# Mutating a nanobody against a DUF1330 protein

The target is a DUF1330 domain-containing protein from Chloroflexota.

Target sequence: MEPHAQGSDTGKTAYLVGDIEVTDPEKYGEYASGVPETVAAYGGKYLVRGVSGEVLEGLWQPNRLVVLEFESMERAKAWYDSPEYADLKKIRQNASIGNLIFADGA

Starting nanobody, numbered sequentially along the chain: QVQLVESGGGLVQPGGSLRLSCAASGFTLNNNDANWYRQVPGQGLEWVTSILSDDLTLYADSVKGRFTVSRDNPKSTVSLQMNSLKPEDTGVYYCMAIDFRGPPTKHWGQGTQVTVSS

Modelled complex:
Amino acid sequence: MEPHAQGSDTGKTAYLVGDIEVTDPEKYGEYASGVPETVAAYGGKYLVRGVSGEVLEGLWQPNRLVVLEFESMERAKAWYDSPEYADLKKIRQNASIGNLIFADGA
Amino acid sequence: QVQLVESGGGLVQPGGSLRLSCAASGFTLNNNDANWYRQVPGQGLEWVTSILSDDLTLYADSVKGRFTVSRDNPKSTVSLQMNSLKPEDTGVYYCMAIDFRGPPTKHWGQGTQVTVSS
Repeated sequence: MEPHAQGSDTGKTAYLVGDIEVTDPEKYGEYASGVPETVAAYGGKYLVRGVSGEVLEGLWQPNRLVVLEFESMERAKAWYDSPEYADLKKIRQNASIGNLIFADGA
Repeated sequence: QVQLVESGGGLVQPGGSLRLSCAASGFTLNNNDANWYRQVPGQGLEWVTSILSDDLTLYADSVKGRFTVSRDNPKSTVSLQMNSLKPEDTGVYYCMAIDFRGPPTKHWGQGTQVTVSS
């Protein structure tokens, strides 16, 4: 039996924030064309997609900045761990260097 | 209503070139990912190339070095320059773009025929 966090979904929106550096453009193409449909299947939407952003201060120099919005953390995690996303996740991990987090909205 | 329209297909000899274009109505391709797929006779639908919203270009191994995808900003279109064409490139070429103004939605064009024949 896997324990699961109680009360983790409080009705707050959830966000994936990612910074992705493409290292293998040919492999990344299959990921890039296929992943949006998996996001849609879990009700997610892209708020920021594939831009580096304007650096205002600090040392962080993002490459492809991605922000996804999901209706809840439960839905966001369900997408990330979904069978629909699983093979694409492996492609992204092999074709890029990524820093990805989930965060609750306010 | 969103529609994509491909143009520029035709009959060419091996080694020849064609330039395909894809134009959108109902939204602009300038801020979106655009993708080219092809349907080769006797085979399934095959991804060919993409140009992402940040202009990163991605190519299938079978076309790398021969095909170039680009945006044509004055025309608000995406183009596919196909050089050194081979009989194996024969097929119907489709433009696909994703509408990101909500949950992502794929939009497909009706296709343009490319025939490479000796």

All structures and binding changes described here come from a computer model's assessment of predicted interfaces, and none is measured.

## 1. L58Y

The first mutation, L58Y, lies in the nanobody's CDR2, where the leucine rests against P25, Y28 and G29 of a target helix. The design comes out ahead of the starting sequence in the prediction and becomes the incumbent, the design against which the next is judged.

The tyrosine meets the same residues. Glycine has no side chain, so G29 leaves an open patch on the helix, which a broad aromatic ring probably covers better than leucine does. Elsewhere, binder W47 gains contact with target E30, while binder N32 and S53 lose their hydrogen bonds to target R49, and binder L56 leaves target V22.

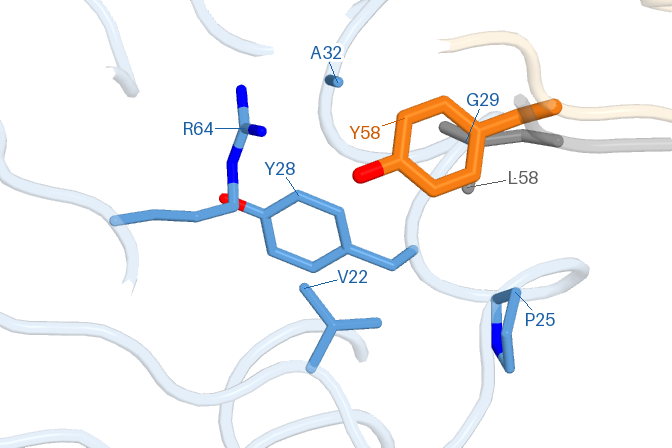
L58Y beside target P25, Y28 and G29, with the old side chain in gray, the new one in orange and target residues in blue. These views use one predicted model apiece and draw its polar contacts as dashes; the text goes by what most predictions agree on, which may be fewer bonds.

## 2. Y59F and F100W

Y59F removes a hydroxyl from a CDR2 residue that only grazes target E26. F100W enlarges a CDR3 ring that lies against target P36, Y46 and R49. Together they are predicted to weaken binding greatly, and neither is kept.

The model cannot place this nanobody reliably, so there are no new contacts to interpret. Tryptophan may be too bulky for the space that phenylalanine fills, but an effect of Y59F cannot be excluded.

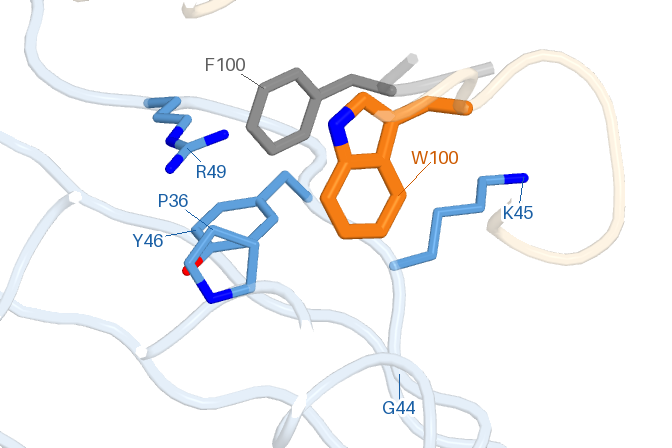
F100W with target P36, Y46 and R49.

## 3. P103I

P103I replaces a CDR3 proline that touches A40 on a target helix. This design is predicted to bind more tightly than the incumbent and takes its place.

The isoleucine keeps A40 and extends to G43 in a target loop and K45 on the following strand. Its branched hydrocarbon side chain reaches farther than the proline ring, and probably buries more of this surface, to which even lysine can contribute a nonpolar stem. Binder K64 also settles against target E26.

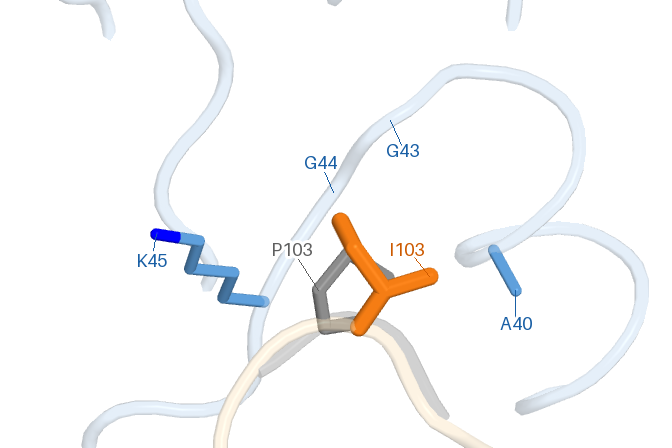
P103I with target A40, G43, G44 and K45.

## 4. D54T

In CDR2, D54 forms a salt bridge with R64 on a target strand, and D54T exchanges it for a neutral residue. The design falls far behind in the prediction, so the aspartate stays.

No dependable model of the complex emerges. Threonine can form hydrogen bonds but cannot balance the charge of arginine, which makes the loss of the salt bridge the likely cause.

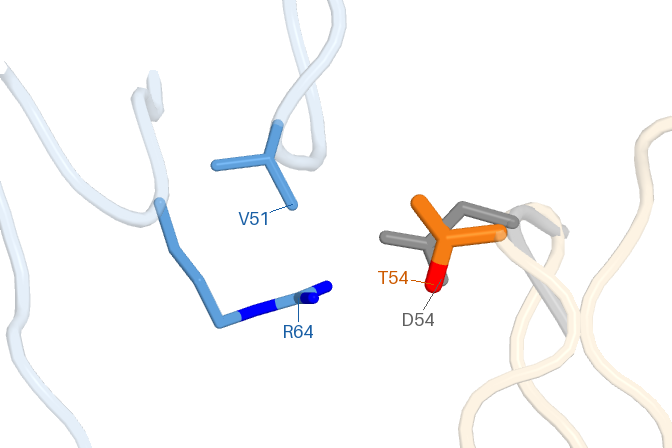
D54T near target V51 and R64, with the variant laid onto the earlier design's pose.

## 5. G102D and K106S

Both mutations are in CDR3. G102D adds an acid where glycine makes only slight contact with target K45, and K106S removes a lysine that lies along target E37 and forms a salt bridge with it. The pair is predicted to strengthen binding, and both pass into the new incumbent.

D102 forms a salt bridge with K45, while S106 has no persistent partner. Around target E26, binder D61 gains contact and a backbone hydrogen bond, and binder K64 loses its packing. One ion pair has in effect been traded for another. The new one may be better placed, although the comparison cannot assign the gain to either mutation.

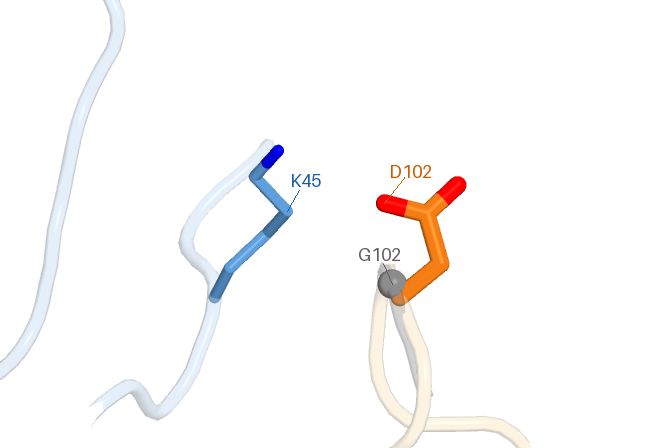
G102D with target K45.

## 6. F100Q

F100Q puts a polar amide in place of the CDR3 ring that contacts target P36, Y46 and R49. The design is predicted to bind much more weakly, and the incumbent stands.

The glutamine lies against target K45 and Y46 and hydrogen-bonds to the Y46 backbone. The wider interface shifts: binder N35, Y37 and W47 make new contacts with target S33, but W47 leaves target E26, binder I103 leaves target A40, and the salt bridge from binder D102 to K45 breaks. Position 100 appears to need a nonpolar side chain, and a new hydrogen bond seems a poor substitute.

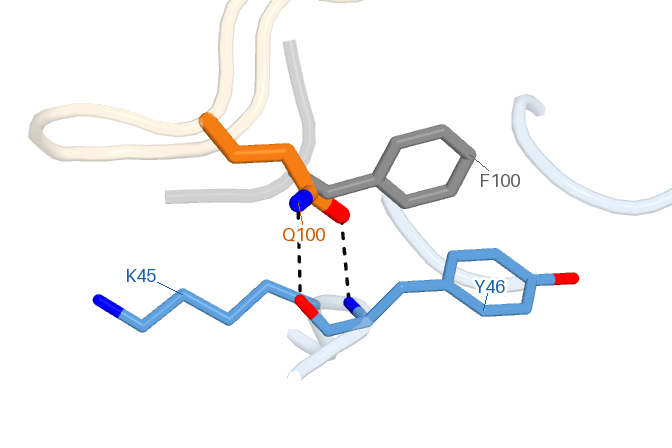
F100Q with target K45 and Y46, with the old binder laid onto the new pose.

## 7. N35T and Y58Q

N35T alters a CDR1 residue that just brushes target S33, while Y58Q replaces the tyrosine covering target P25, Y28 and G29. In the prediction this design comes out far behind, and both mutations are dropped.

T35 sits more closely against S33, but Q58 retains only G29. A narrow, polar side chain is probably a poor cover for the proline and tyrosine rings of this patch, though N35T may share in the loss.

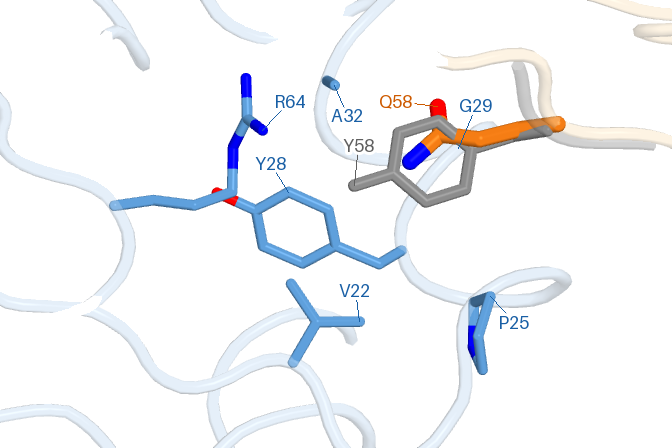
Y58Q with target P25, Y28 and G29.

## 8. D33E

D33 in CDR1 forms a salt bridge with R49 on a target strand. D33E keeps the charge and lengthens the side chain by a methylene group. The mutation is predicted to weaken binding sharply and is not retained.

The glutamate still forms the salt bridge and also lies against R49, so the contacts do not explain the result. The longer chain may have to adopt a strained shape to reach the same partner. Conserving a charge does not guarantee a conserved fit.

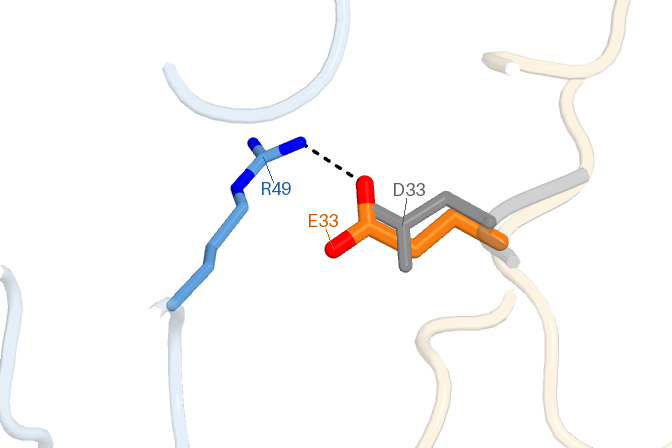
D33E with target R49.

## 9. Y58K, D102A and I103L

Y58K places a positive charge where the tyrosine meets target P25, Y28 and G29. D102A removes the acid paired with target K45, and I103L reshapes the side chain touching target A40, G43 and K45. The combination is predicted to bind far more weakly, leaving the incumbent unchanged.

The binding arrangement is too uncertain to analyze. Loss of the aromatic ring and loss of the ion pair are both plausible causes, and the part played by I103L is unknown.

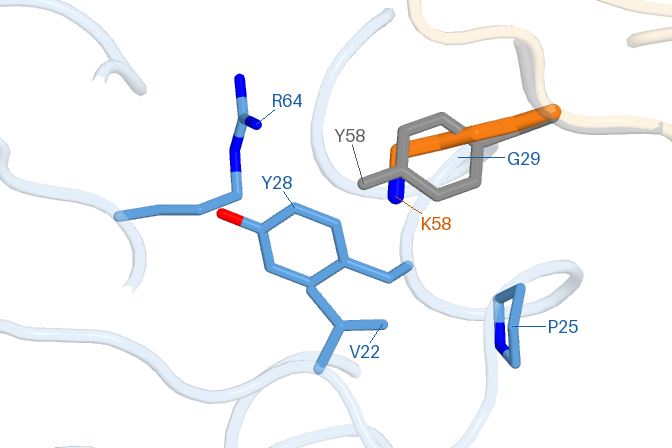
Y58K near target P25, Y28 and G29, with the variant laid onto the earlier design's pose.

## 10. L56A, T57I and F100L

In CDR2, L56A shortens a residue in marginal contact with target R64, and T57I changes one with no regular target contact. In CDR3, F100L replaces the ring against target P36, Y46 and R49. The design comes out ahead in the prediction, and all three mutations are carried forward.

A56 and I57 remain peripheral, and L100 keeps only Y46. Other residues draw closer: binder L52 meets target A32, binder D54 meets target G50, and binder S106 hydrogen-bonds to target E37. Leucine preserves the nonpolar character that glutamine lacks, and the smaller side chains may let the nanobody seat itself better. No single mutation can be credited.

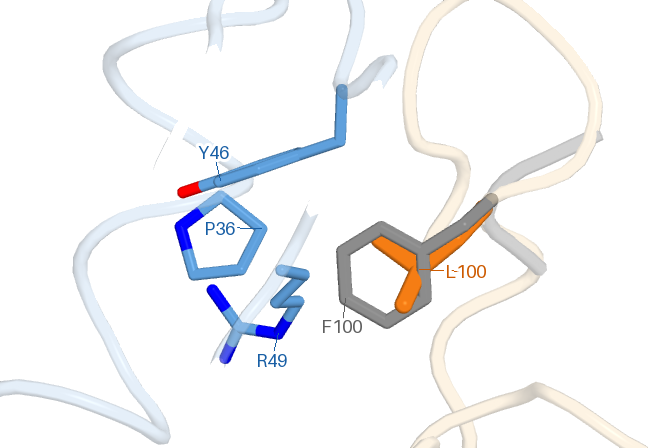
F100L with target P36, Y46 and R49.

## 11. Y58L

Y58L restores the starting leucine where the tyrosine contacts target P25, Y28 and G29. A large weakening of binding is predicted, and the tyrosine stays.

The model finds no trustworthy placement for the variant. As this is the only mutation, the result supports design 1: hydrophobicity alone seems insufficient here, and the size or flat shape of tyrosine probably matters.

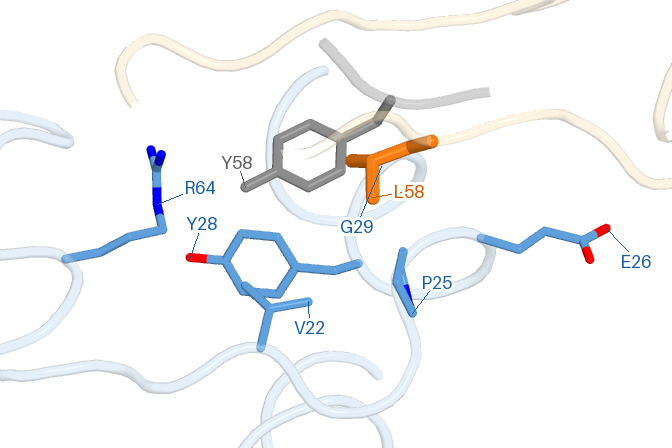
Y58L with target P25, Y28 and G29.

## 12. S50Y

S50Y introduces a large ring into CDR2, where serine lightly touches target G29 and S33. The design is predicted to bind more weakly than the incumbent and is set aside.

Y50 lies against target A32 and S33. Binder L52 moves from A32 to target R49, binder D54 loses target G50, and the hydrogen bond from binder S106 to target E37 disappears. The ring seems to crowd its neighbors, undoing the contacts gained in design 10.

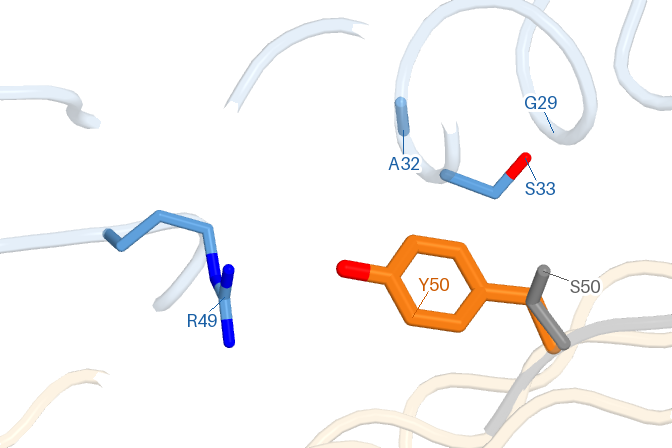
S50Y with target G29, A32, S33 and R49.

## 13. Y58L and D102G

Two starting residues return: Y58L at the patch formed by target P25, Y28 and G29, and D102G at the salt bridge to target K45. The prediction puts this design far behind the incumbent, which is retained.

L58 touches the same residues as the tyrosine, while G102 only skims target K45 and Y46. Y58L alone already carries a large predicted penalty, so the cost of losing the salt bridge cannot be separated out.

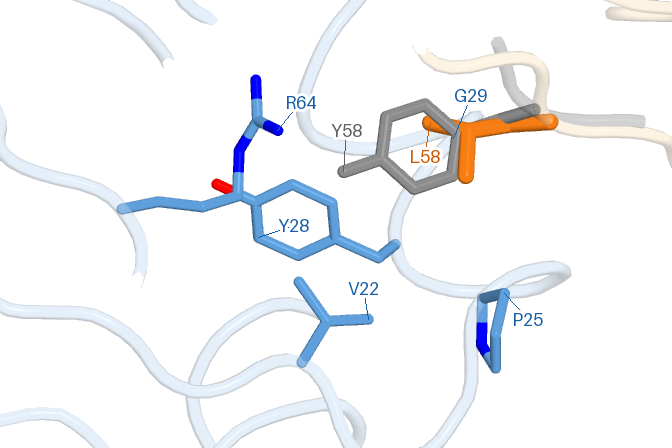
Y58L with target P25, Y28 and G29.

## 14. Y58T

Y58T puts a short, branched side chain in place of the ring against target P25, Y28 and G29. Much weaker binding is predicted, and the mutation is discarded.

The threonine keeps P25 and G29 but no longer reaches Y28. Binder S53 regains its hydrogen bond to the backbone of target R49, evidently without making up the difference. Threonine has a hydroxyl too, but probably offers too little surface to cover the helix.

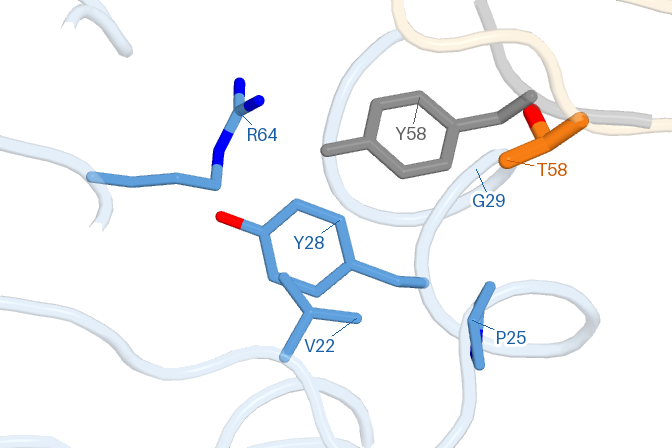
Y58T with target P25, Y28 and G29.

## 15. Y58L and L100F

Y58L removes the ring against target P25, Y28 and G29, while L100F restores one where leucine touches target Y46. The pair is predicted to weaken binding substantially, and neither mutation is kept.

L58 retains the tyrosine's partners, F100 recovers target P36 and R49, and binder N31 makes a backbone hydrogen bond to R49. The contacts of binder L52, D54 and S106 gained in design 10 vanish again, hinting that they depend on leucine at 100. Phenylalanine there does not rescue Y58L, which could account for the outcome by itself.

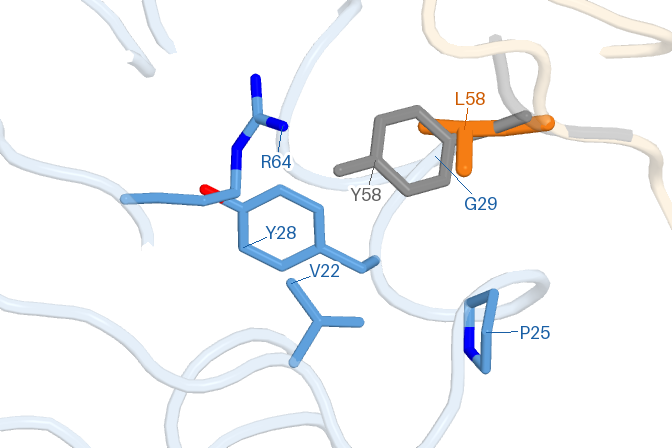
Y58L with target P25, Y28 and G29.

## 16. L52W and D102Q

L52W enlarges the CDR2 residue resting on target A32, and D102Q neutralizes the partner of target K45. This design comes out far behind in the prediction and is not adopted.

W52 spreads across target Y28, A32, R49 and R64, while Q102 makes only glancing contact with K45. The tryptophan may crowd the arginines that pair with binder D33 and D54, or the lost salt bridge may be responsible. Wider contact does not by itself improve the prediction.

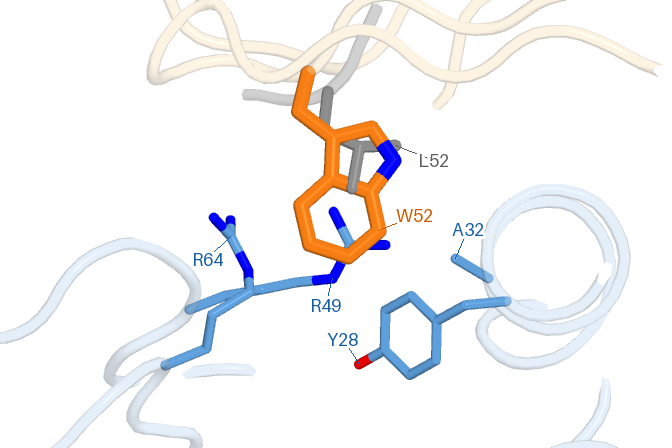
L52W with target Y28, A32, R49 and R64.

## The resulting nanobody

Design 10 is the best overall, carrying L56A, T57I, Y at position 58 (L58Y), F100L, G102D, P103I and K106S. It is predicted to bind much more tightly than the starting nanobody, and its interface is modelled with confidence.

Final sequence: QVQLVESGGGLVQPGGSLRLSCAASGFTLNNNDANWYRQVPGQGLEWVTSILSDDAIYYADSVKGRFTVSRDNPKSTVSLQMNSLKPEDTGVYYCMAIDLRDIPTSHWGQGTQVTVSS

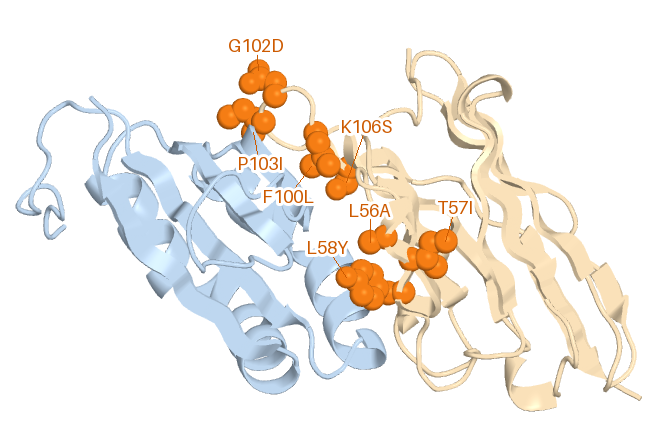
The whole final complex, with the target in pale blue, the binder in pale orange and side chains that differ from the start as orange spheres.

## What this target wants from a binder

The predictions favor nonpolar cover for the target's helical surface. The clearest preference is for tyrosine at binder position 58, over target P25, Y28 and G29. In CDR3 they favor isoleucine over proline at 103, near target A40 and G43, and a medium-sized hydrophobic residue, leucine or phenylalanine, at 100 against target Y46. Binder I98 and P104 add cover at target P36. Framework W47, Y37 and K64 also meet the helical surface, though none of these supporting positions is tested.

Opposite the basic residues on the target's strands, the predictions favor aspartates: binder D33 for R49, D54 for R64 and, less certainly because it never changes alone, D102 for K45.

They disfavor smaller side chains at binder position 58, a polar residue at 100, a longer acid at 33 and loss of the charge at 54. Added bulk is also best avoided at 50, and possibly at 52 and 100, where tryptophan appears only alongside other mutations.